Q: The target is a Nudix hydrolase domain-containing protein from Pseudomonadota.

Target sequence: MNKRQPLVGVGVVVLNSNRSNLSLDVLLVQRGRAPRVGEWSIPGGRQEWGETVRAAAIREVLEETGIEIEILGLIDVVDSLTPLPGSTDLSHHYTLIDFAARPVGGVLQAGDDAVQARWVPLSELADYHLWDETIRIIHQAARFLA

Starting minibinder: LDLADYVEDKEDLEGDYESYYYRDDDGNIVFIVYFPDTFSVIVAFQEGDYFIYKNRKGEERRVRLRRR

Computed backbone of the complex, before any changes:
Amino acid sequence: MNKRQPLVGVGVVVLNSNRSNLSLDVLLVQRGRAPRVGEWSIPGGRQEWGETVRAAAIREVLEETGIEIEILGLIDVVDSLTPLPGSTDLSHHYTLIDFAARPVGGVLQAGDDAVQARWVPLSELADYHLWDETIRIIHQAARFLA
Amino acid sequence: LDLADYVEDKEDLEGDYESYYYRDDDGNIVFIVYFPDTFSVIVAFQEGDYFIYKNRKGEERRVRLRRR
């Protein structure tokens, strides 16, 4: 019998001010692998065995976007429970550890399973059809820039 | 420091907001003004004796530092 347990994932809100556009931009990635191919989200992924959540956050941003980051703080812990259609059972259960960060190096380049990586002004987030919780987490991250 | 001390059009900061600032690598002030009720942000950049920003309607503003 396979034992089911929640998985730990990280999400990273990488914020950068853009003087030429007078905007605050967030780093988004577009999925290149099922499920939800083509969907946009903040960079992130599963914590690996033997890895701290802070190390996982830094690794995932670098792998997916080419950007090196400095963690500014922990925004929130989010429960992500995905039900199976027509059932009381779950297809996925993640505990997500979401960090605020700023870029400190690297060159933006989509990598790993991402199709694209993009700096997106916060004013344009509605165009990306993000999960409401992701939008909340992104706006909460701005407080960490001070 | 508060961007409200420099803004000429009070509608730009109408409503509840949280305001933060930091200094960039060149020592220039960057204001971040977050409006939680509408999830919107104004970012104001110091440029010499001015702050420049786009308001929530997308209109560019340039306001002078008023030193006395």
């Amino acid at each position: 019998m396979n034992k089911r347990q929640p998985l730990v994932g990280v999400g990273v809100v990488v914020l950068n001010s853009n003087r030429s556009n007078l905007s605050l931009d967030v780093l988004l990635v577009q999925r290149g692998r099922a499920p939800r191919v083509g969907e946009w989200s903040i960079p992130g992924g599963r914590q690996e065995w033997g890895e701290t959540v802070r190390a996982a956050a830094i690794r995932e941003v670098l792998e997916e976007t080419g950007i090196e980051i400095e963690i500014l703080g922990l925004i929130d812990v989010v429960d992500s429970l995905t039900p199976l259609p027509g059932s009381t059972d779950l297809s996925h259960h993640y505990t997500l550890i979401d960090f605020a960060a700023r870029p400190v190096g690297g060159v933006l380049q989509a990598g790993d399973d991402a199709v694209q990586a993009r700096w997106v002004p916060l004013s344009e987030l509605a165009d990306y059809h993000l999960w409401d919780e992701t939008i909340r987490i992104i706006h909460q991250a701005a407080r960490f820039l001070a | 420091l508060d961007l409200a001390d420099y803004v000429e059009d009070k509608e730009d900061l109408e409503g509840d907001y949280e305001s933060y600032y930091y200094r960039d690598d060149d020592g220039n002030i960057v204001f971040i003004v977050y409006f939680p009720d509408t999830f919107s942000v104004i970012v104001a950049f110091q440029e010499g004796d001015y702050f420049i920003y786009k308001n929530r309607k997308g209109e560019e503003r340039r306001v002078r530092l008023r030193r006395r």

A: All structures here are modeled, so every effect on binding is a prediction, not a measurement.

Q: What does the first step, K54L/E60N in the binder, do?

A: It is predicted to weaken binding greatly. Binder K54 hydrogen-bonds to the backbone of target N21 and rests against target L22. Leucine keeps the L22 contact but cannot donate that bond, while N60 largely loses the glutamate's contact with L22. Either substitution could be responsible. The starting design remains the parent, the best so far.

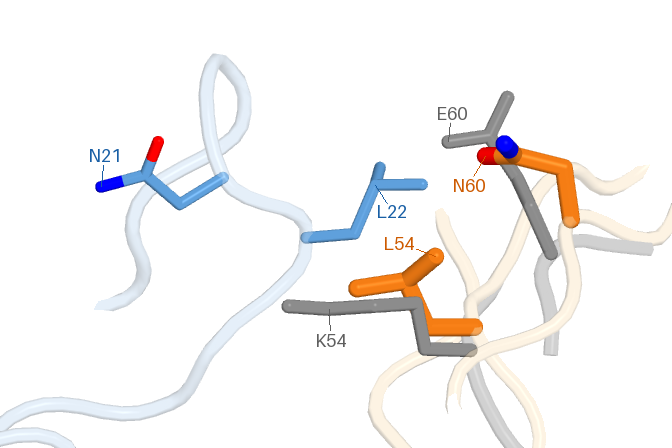
K54L/E60N near target N21 and L22, with old side chains gray, new ones orange and target residues blue. These views use one predicted model apiece and draw its polar contacts as dashes; the text goes by what most predictions agree on, which may be fewer bonds.

Q: And K54R?

A: Predicted binding is about the same, so the parent stays. Arginine, also long and positively charged, preserves both the bond to target N21's backbone and the contact with L22.

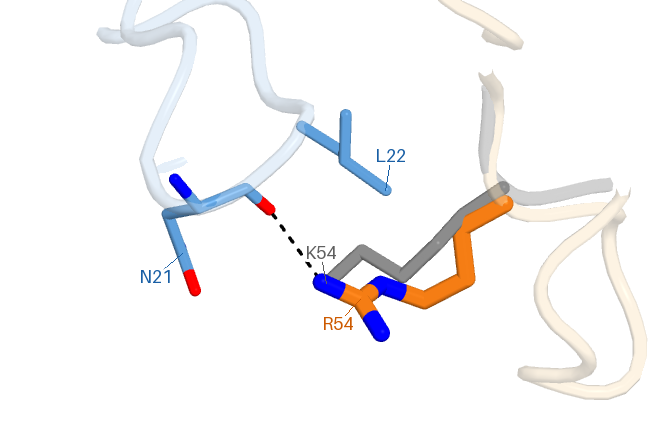
K54R beside target N21 and L22.

Q: How does F39N/V41Y fare?

A: This is expected to be a stronger binder, and it becomes the parent. Both positions lie on the binder's third strand. Where valine touches only target L122, tyrosine also reaches H139 and hydrogen-bonds to it. Binder N39 still touches H139 but loses the phenylalanine's backbone hydrogen bond to it. Tyrosine's reach may explain the gain, though this step cannot separate the substitutions.

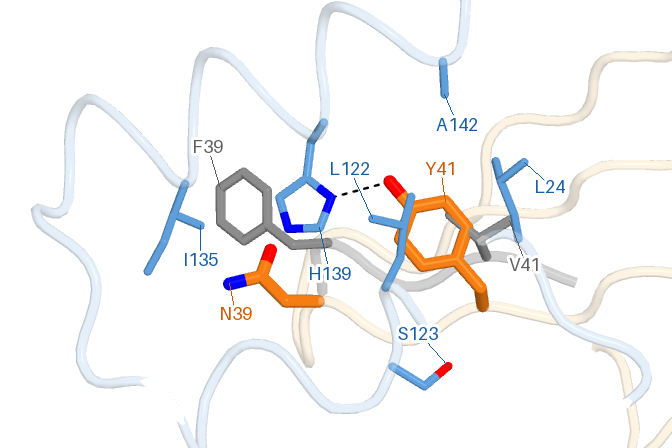
F39N/V41Y with target L24, L122, H139 and their neighbors.

Q: What about K54W?

A: Binding is predicted to weaken sharply, and lysine stays. Tryptophan lies against target L22 but loses the hydrogen bonding to N21. Distant contacts shift too, including loss of binder E18's salt bridge to target R143. A slender, flexible donor seems to suit this position better than a bulky ring.

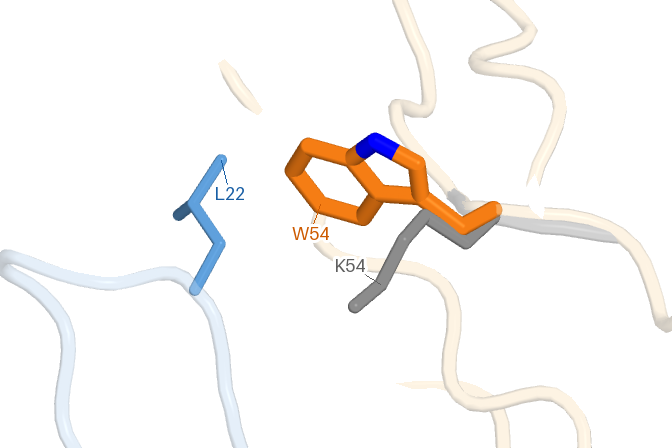
K54W near target L22, with the old binder laid onto the new pose.

Q: What does I32V do?

A: It leaves predicted binding essentially unchanged and is not kept. On the second strand, isoleucine touches target L24 and L145, while the shorter valine reaches only L24. Binder Y22 also loses its hydrogen bond to target S17, and binder D25 gains a salt bridge to target R102. A little less bulk appears tolerable here.

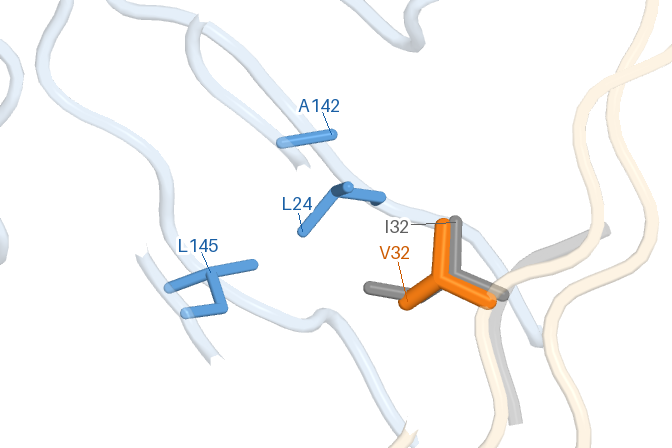
I32V with target L24, A142 and L145.

Q: And F45W?

A: A much weaker binder is expected, so phenylalanine stays. On the third strand, it lies across target S17, N18, R19 and L22. Tryptophan keeps those contacts and adds S23, but target R19 loses its salt bridge to binder D24 and its backbone hydrogen bond with binder Q46, pairing with binder E47 instead. The larger ring probably disturbs the fit around this target loop.

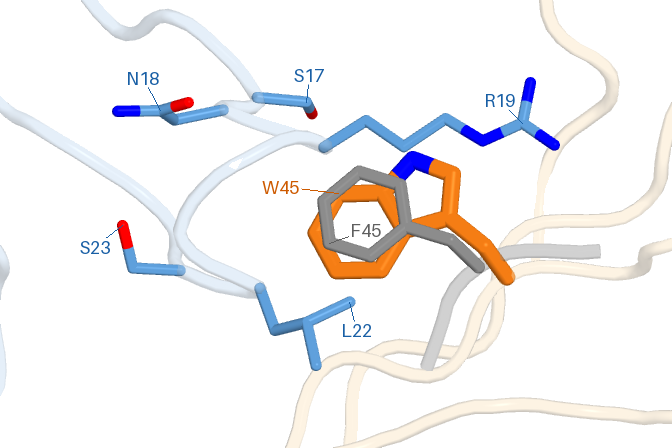
F45W against target S17, N18, R19, L22 and S23.

Q: What happens with Y34D/F45L?

A: The pair is predicted to weaken binding severely and is dropped. Binder D34 hydrogen-bonds to target H139, where tyrosine makes a packing contact. Binder L45 holds target R19 and L22 but lets go of S17 and N18. Losing the flat ring's coverage is a plausible cause, though the aspartate may contribute.

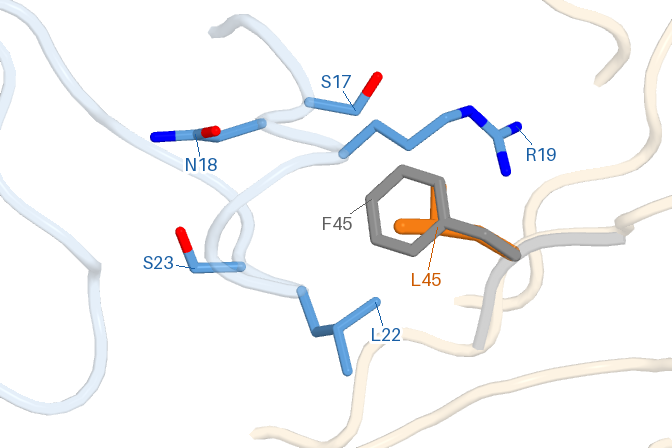
F45L with target S17, N18, R19, L22 and S23.

Q: How about F45H/Y53R?

A: Predicted binding is far weaker, and the parent stands. Binder H45 touches target S17, R19 and L22 but misses N18. Position 53 only grazes target L22 with either residue. The smaller, more polar ring may fit less well, but an effect of R53 on the binder's own sheet cannot be excluded.

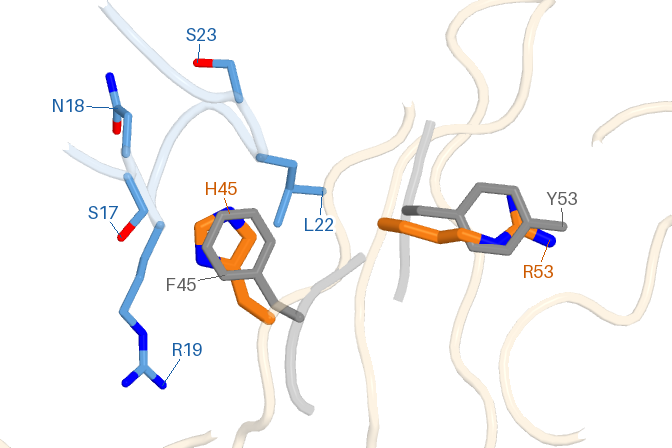
F45H/Y53R near target S17, N18, R19, L22 and S23.

Q: And D25Q/E47D?

A: No real change in binding is predicted, and neither is kept. In a binder loop, D25 brushes target R102, whereas glutamine has no lasting contact. Either acid at binder position 47 only skims target R19, so little seems to be at stake.

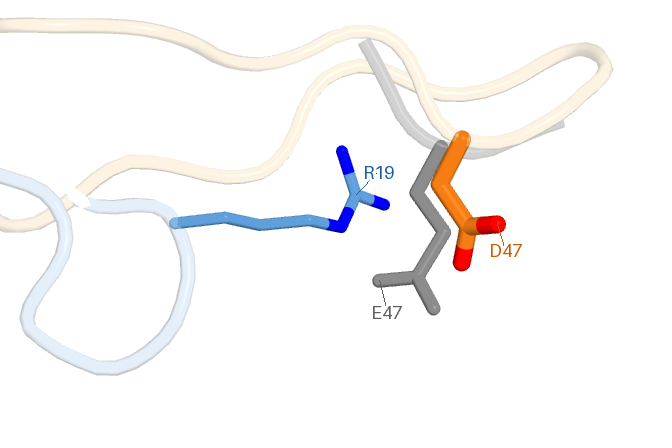
E47D near target R19.

Q: What does Y34R do?

A: It is predicted to strengthen binding and joins F39N/V41Y in the parent. On the second strand, arginine lies against target H139 as tyrosine does, and binder Y41 now also reaches target L24. Meanwhile, target R143 loses its salt bridge to binder E18 and its hydrogen bond to binder Y20. The flexible arginine may let Y41 settle closer, but the contacts do not fully explain the gain.

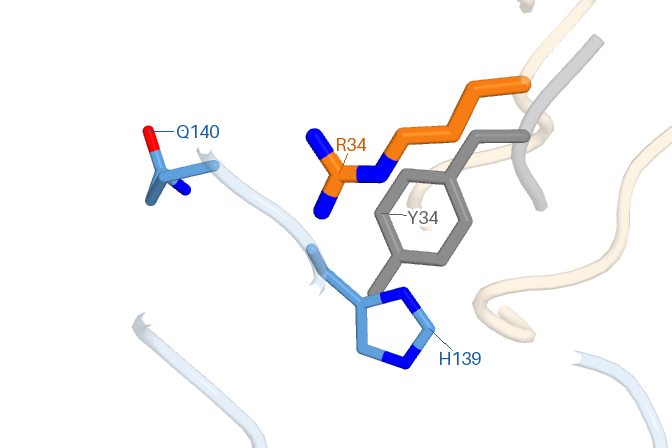
Y34R beside target H139 and Q140.

Q: What about N28D?

A: Binding is expected to stay level, so the parent is retained. Both side chains make only glancing contact with target R19, and the added negative charge forms no salt bridge.

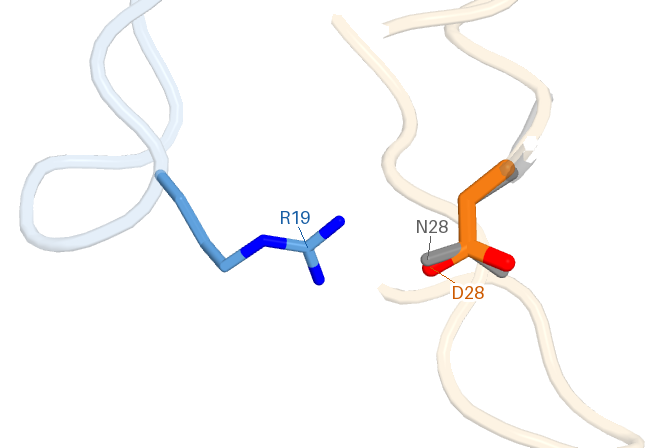
N28D near target R19.

Q: And Y21H?

A: It makes no appreciable difference to predicted binding and is set aside. Either ring on the first strand scarcely meets target A146. Binder Y20 gains contact with target A142, and binder R34 bonds to the backbone of target H139, without evident benefit.

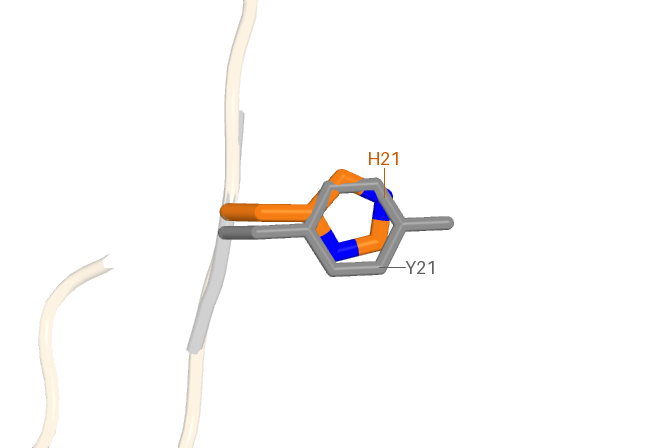
Y21H, with no target residue close enough to draw.

Q: How does I32W fare?

A: It is expected to be a far weaker binder, so isoleucine stays. Tryptophan keeps target L24 and L145 and adds A142 and A146. Since valine is tolerated, the likely problem is crowding against the target helix: touching more residues need not mean fitting better.

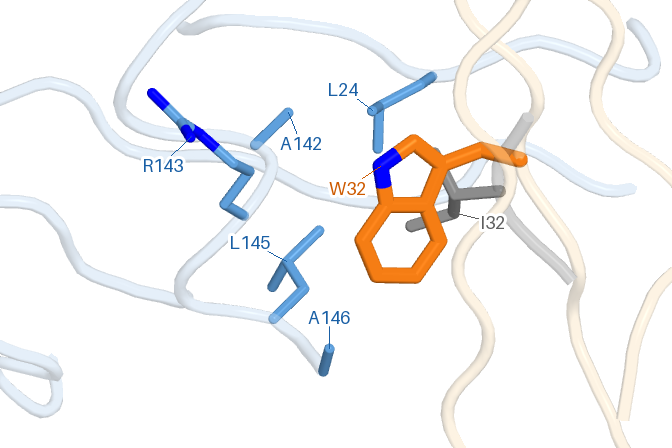
I32W among target L24, A142, R143, L145 and A146.

Q: What does T38D do?

A: Predicted binding holds steady, and the parent is unchanged. Neither residue in this binder loop makes sustained contact with the target.

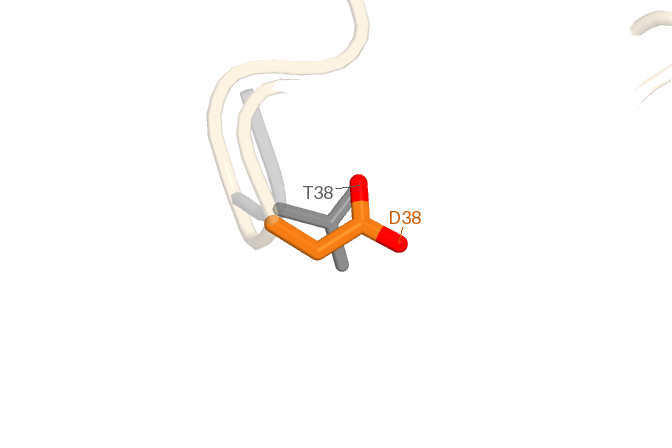
T38D, with no target residue near enough to show.

Q: And D24S?

A: The predicted effect on binding is negligible, and aspartate is retained. Serine gives up the first strand's salt bridge to target R19 and puts nothing in its place. That bridge therefore seems dispensable, and its loss alone is unlikely to explain F45W.

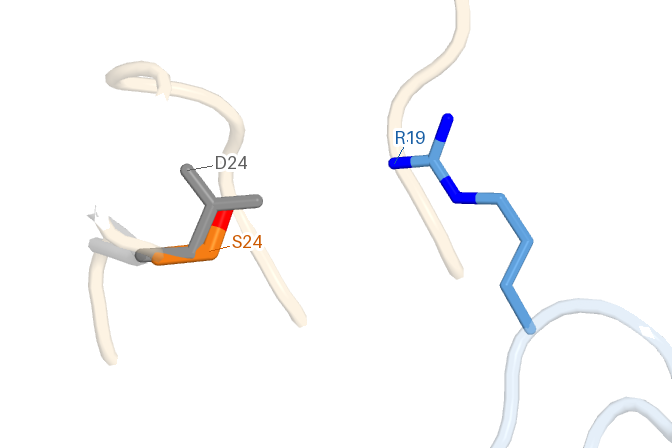
D24S near target R19.

Q: What happens with Y41V?

A: Restoring valine is predicted to weaken binding, so tyrosine stays. Valine keeps target L122 but loses L24 and H139, including the hydrogen bond. This isolates position 41 and supports the idea that a ring with a hydroxyl suits this partly hydrophobic, partly polar patch.

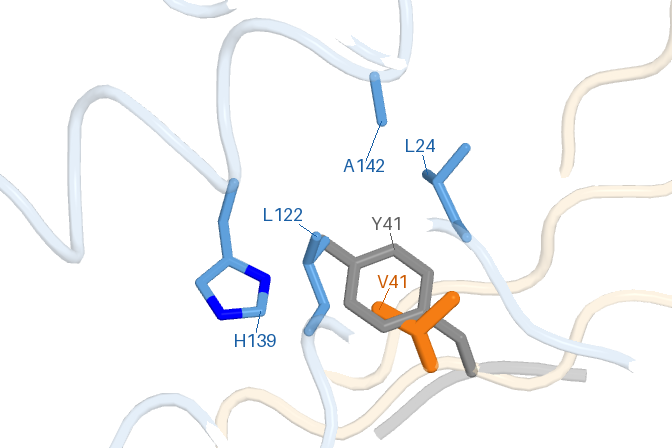
Y41V with target L24, L122, H139 and A142.

Q: How about D2N/N28D?

A: The design is expected to bind about as well as the parent and is not carried forward. Binder position 2 has no persistent target contact either way, and D28 again just brushes target R19.

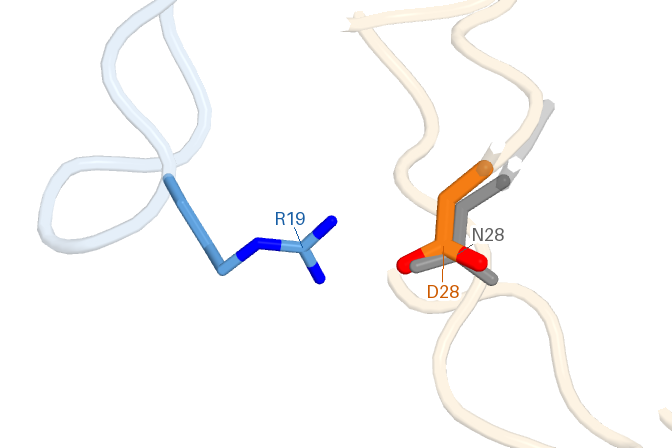
N28D beside target R19.

Q: And E60V?

A: Predicted binding is much the same, so glutamate stays. On the fifth strand, both residues rest against target L22, suggesting that the charge is unnecessary. This points toward K54L in the first step's loss, although asparagine at 60 is never tried alone.

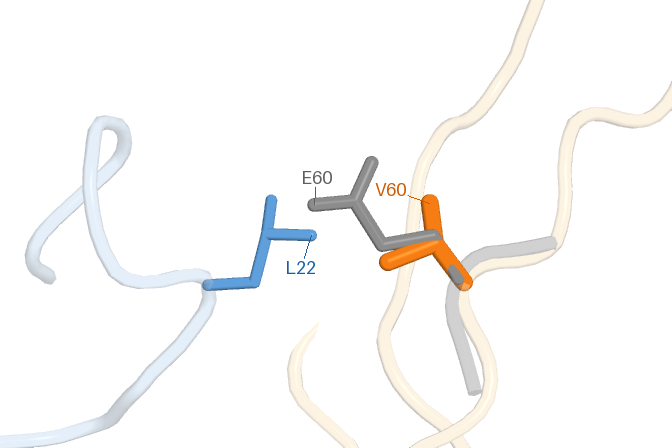
E60V against target L22.

Q: What does Y21L/F45S do?

A: It is predicted to weaken binding substantially and is discarded. Binder position 21 remains marginal to target A146. Binder S45 loses target S17, N18 and L22 and hardly reaches R19, while binder I32 loses target L145. Removing the ring at 45 is the likelier cause, though the substitutions are not separated.

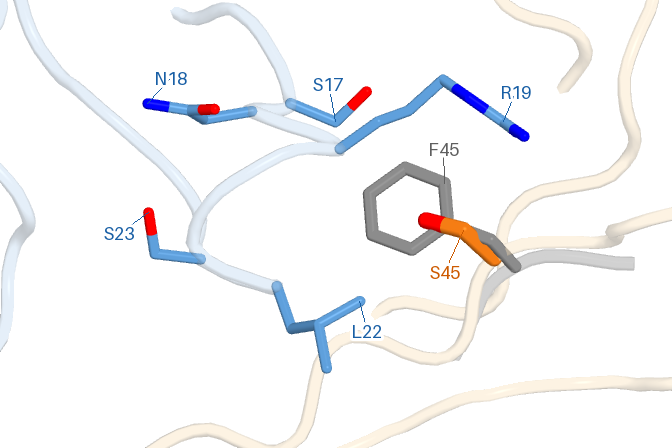
F45S with target S17, N18, R19, L22 and S23.

Q: Which design is best overall?

A: The one carrying Y34R/F39N/V41Y. It is expected to be a much stronger binder than the start, and its interface is modeled with confidence.

Final sequence: LDLADYVEDKEDLEGDYESYYYRDDDGNIVFIVRFPDTNSYIVAFQEGDYFIYKNRKGEERRVRLRRR

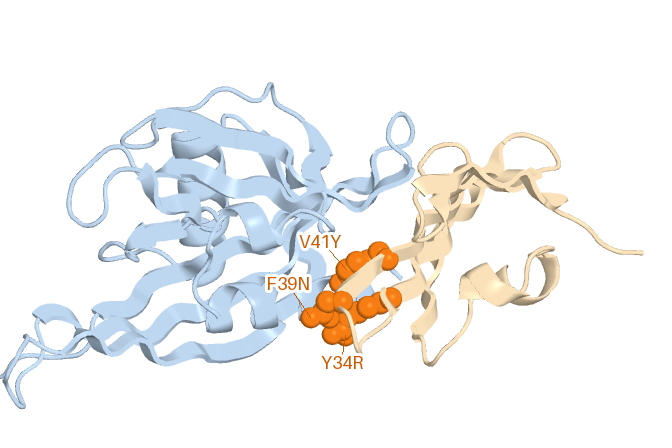
The final complex, with the target pale blue, the binder pale orange and side chains that differ from the start as orange spheres.

Q: What does this target want from a binder?

A: The predictions favor a sheet that covers target residues S17 to L24 and the helix bearing H139 and L145, with side chains sized to fit. At binder position 41 they favor tyrosine, spanning target L24, L122 and H139. At 34 they prefer arginine to tyrosine beside H139, while the value of binder N39 alone is unresolved.

Binder position 45 does best with phenylalanine across target S17, N18, R19 and L22, although the smaller replacements all come paired with other substitutions. Position 54 suits lysine or arginine, bonding to the backbone of target N21. Position 32 suits a modest hydrophobic residue, isoleucine or valine, against target L24.

The predictions argue against tryptophan at binder positions 32, 45 and 54, against shrinking 41 to valine, and probably against shrinking 45 or losing the hydrogen bond from 54. The charge changes tried at peripheral positions, including removal of the salt bridge to target R19, make little predicted difference.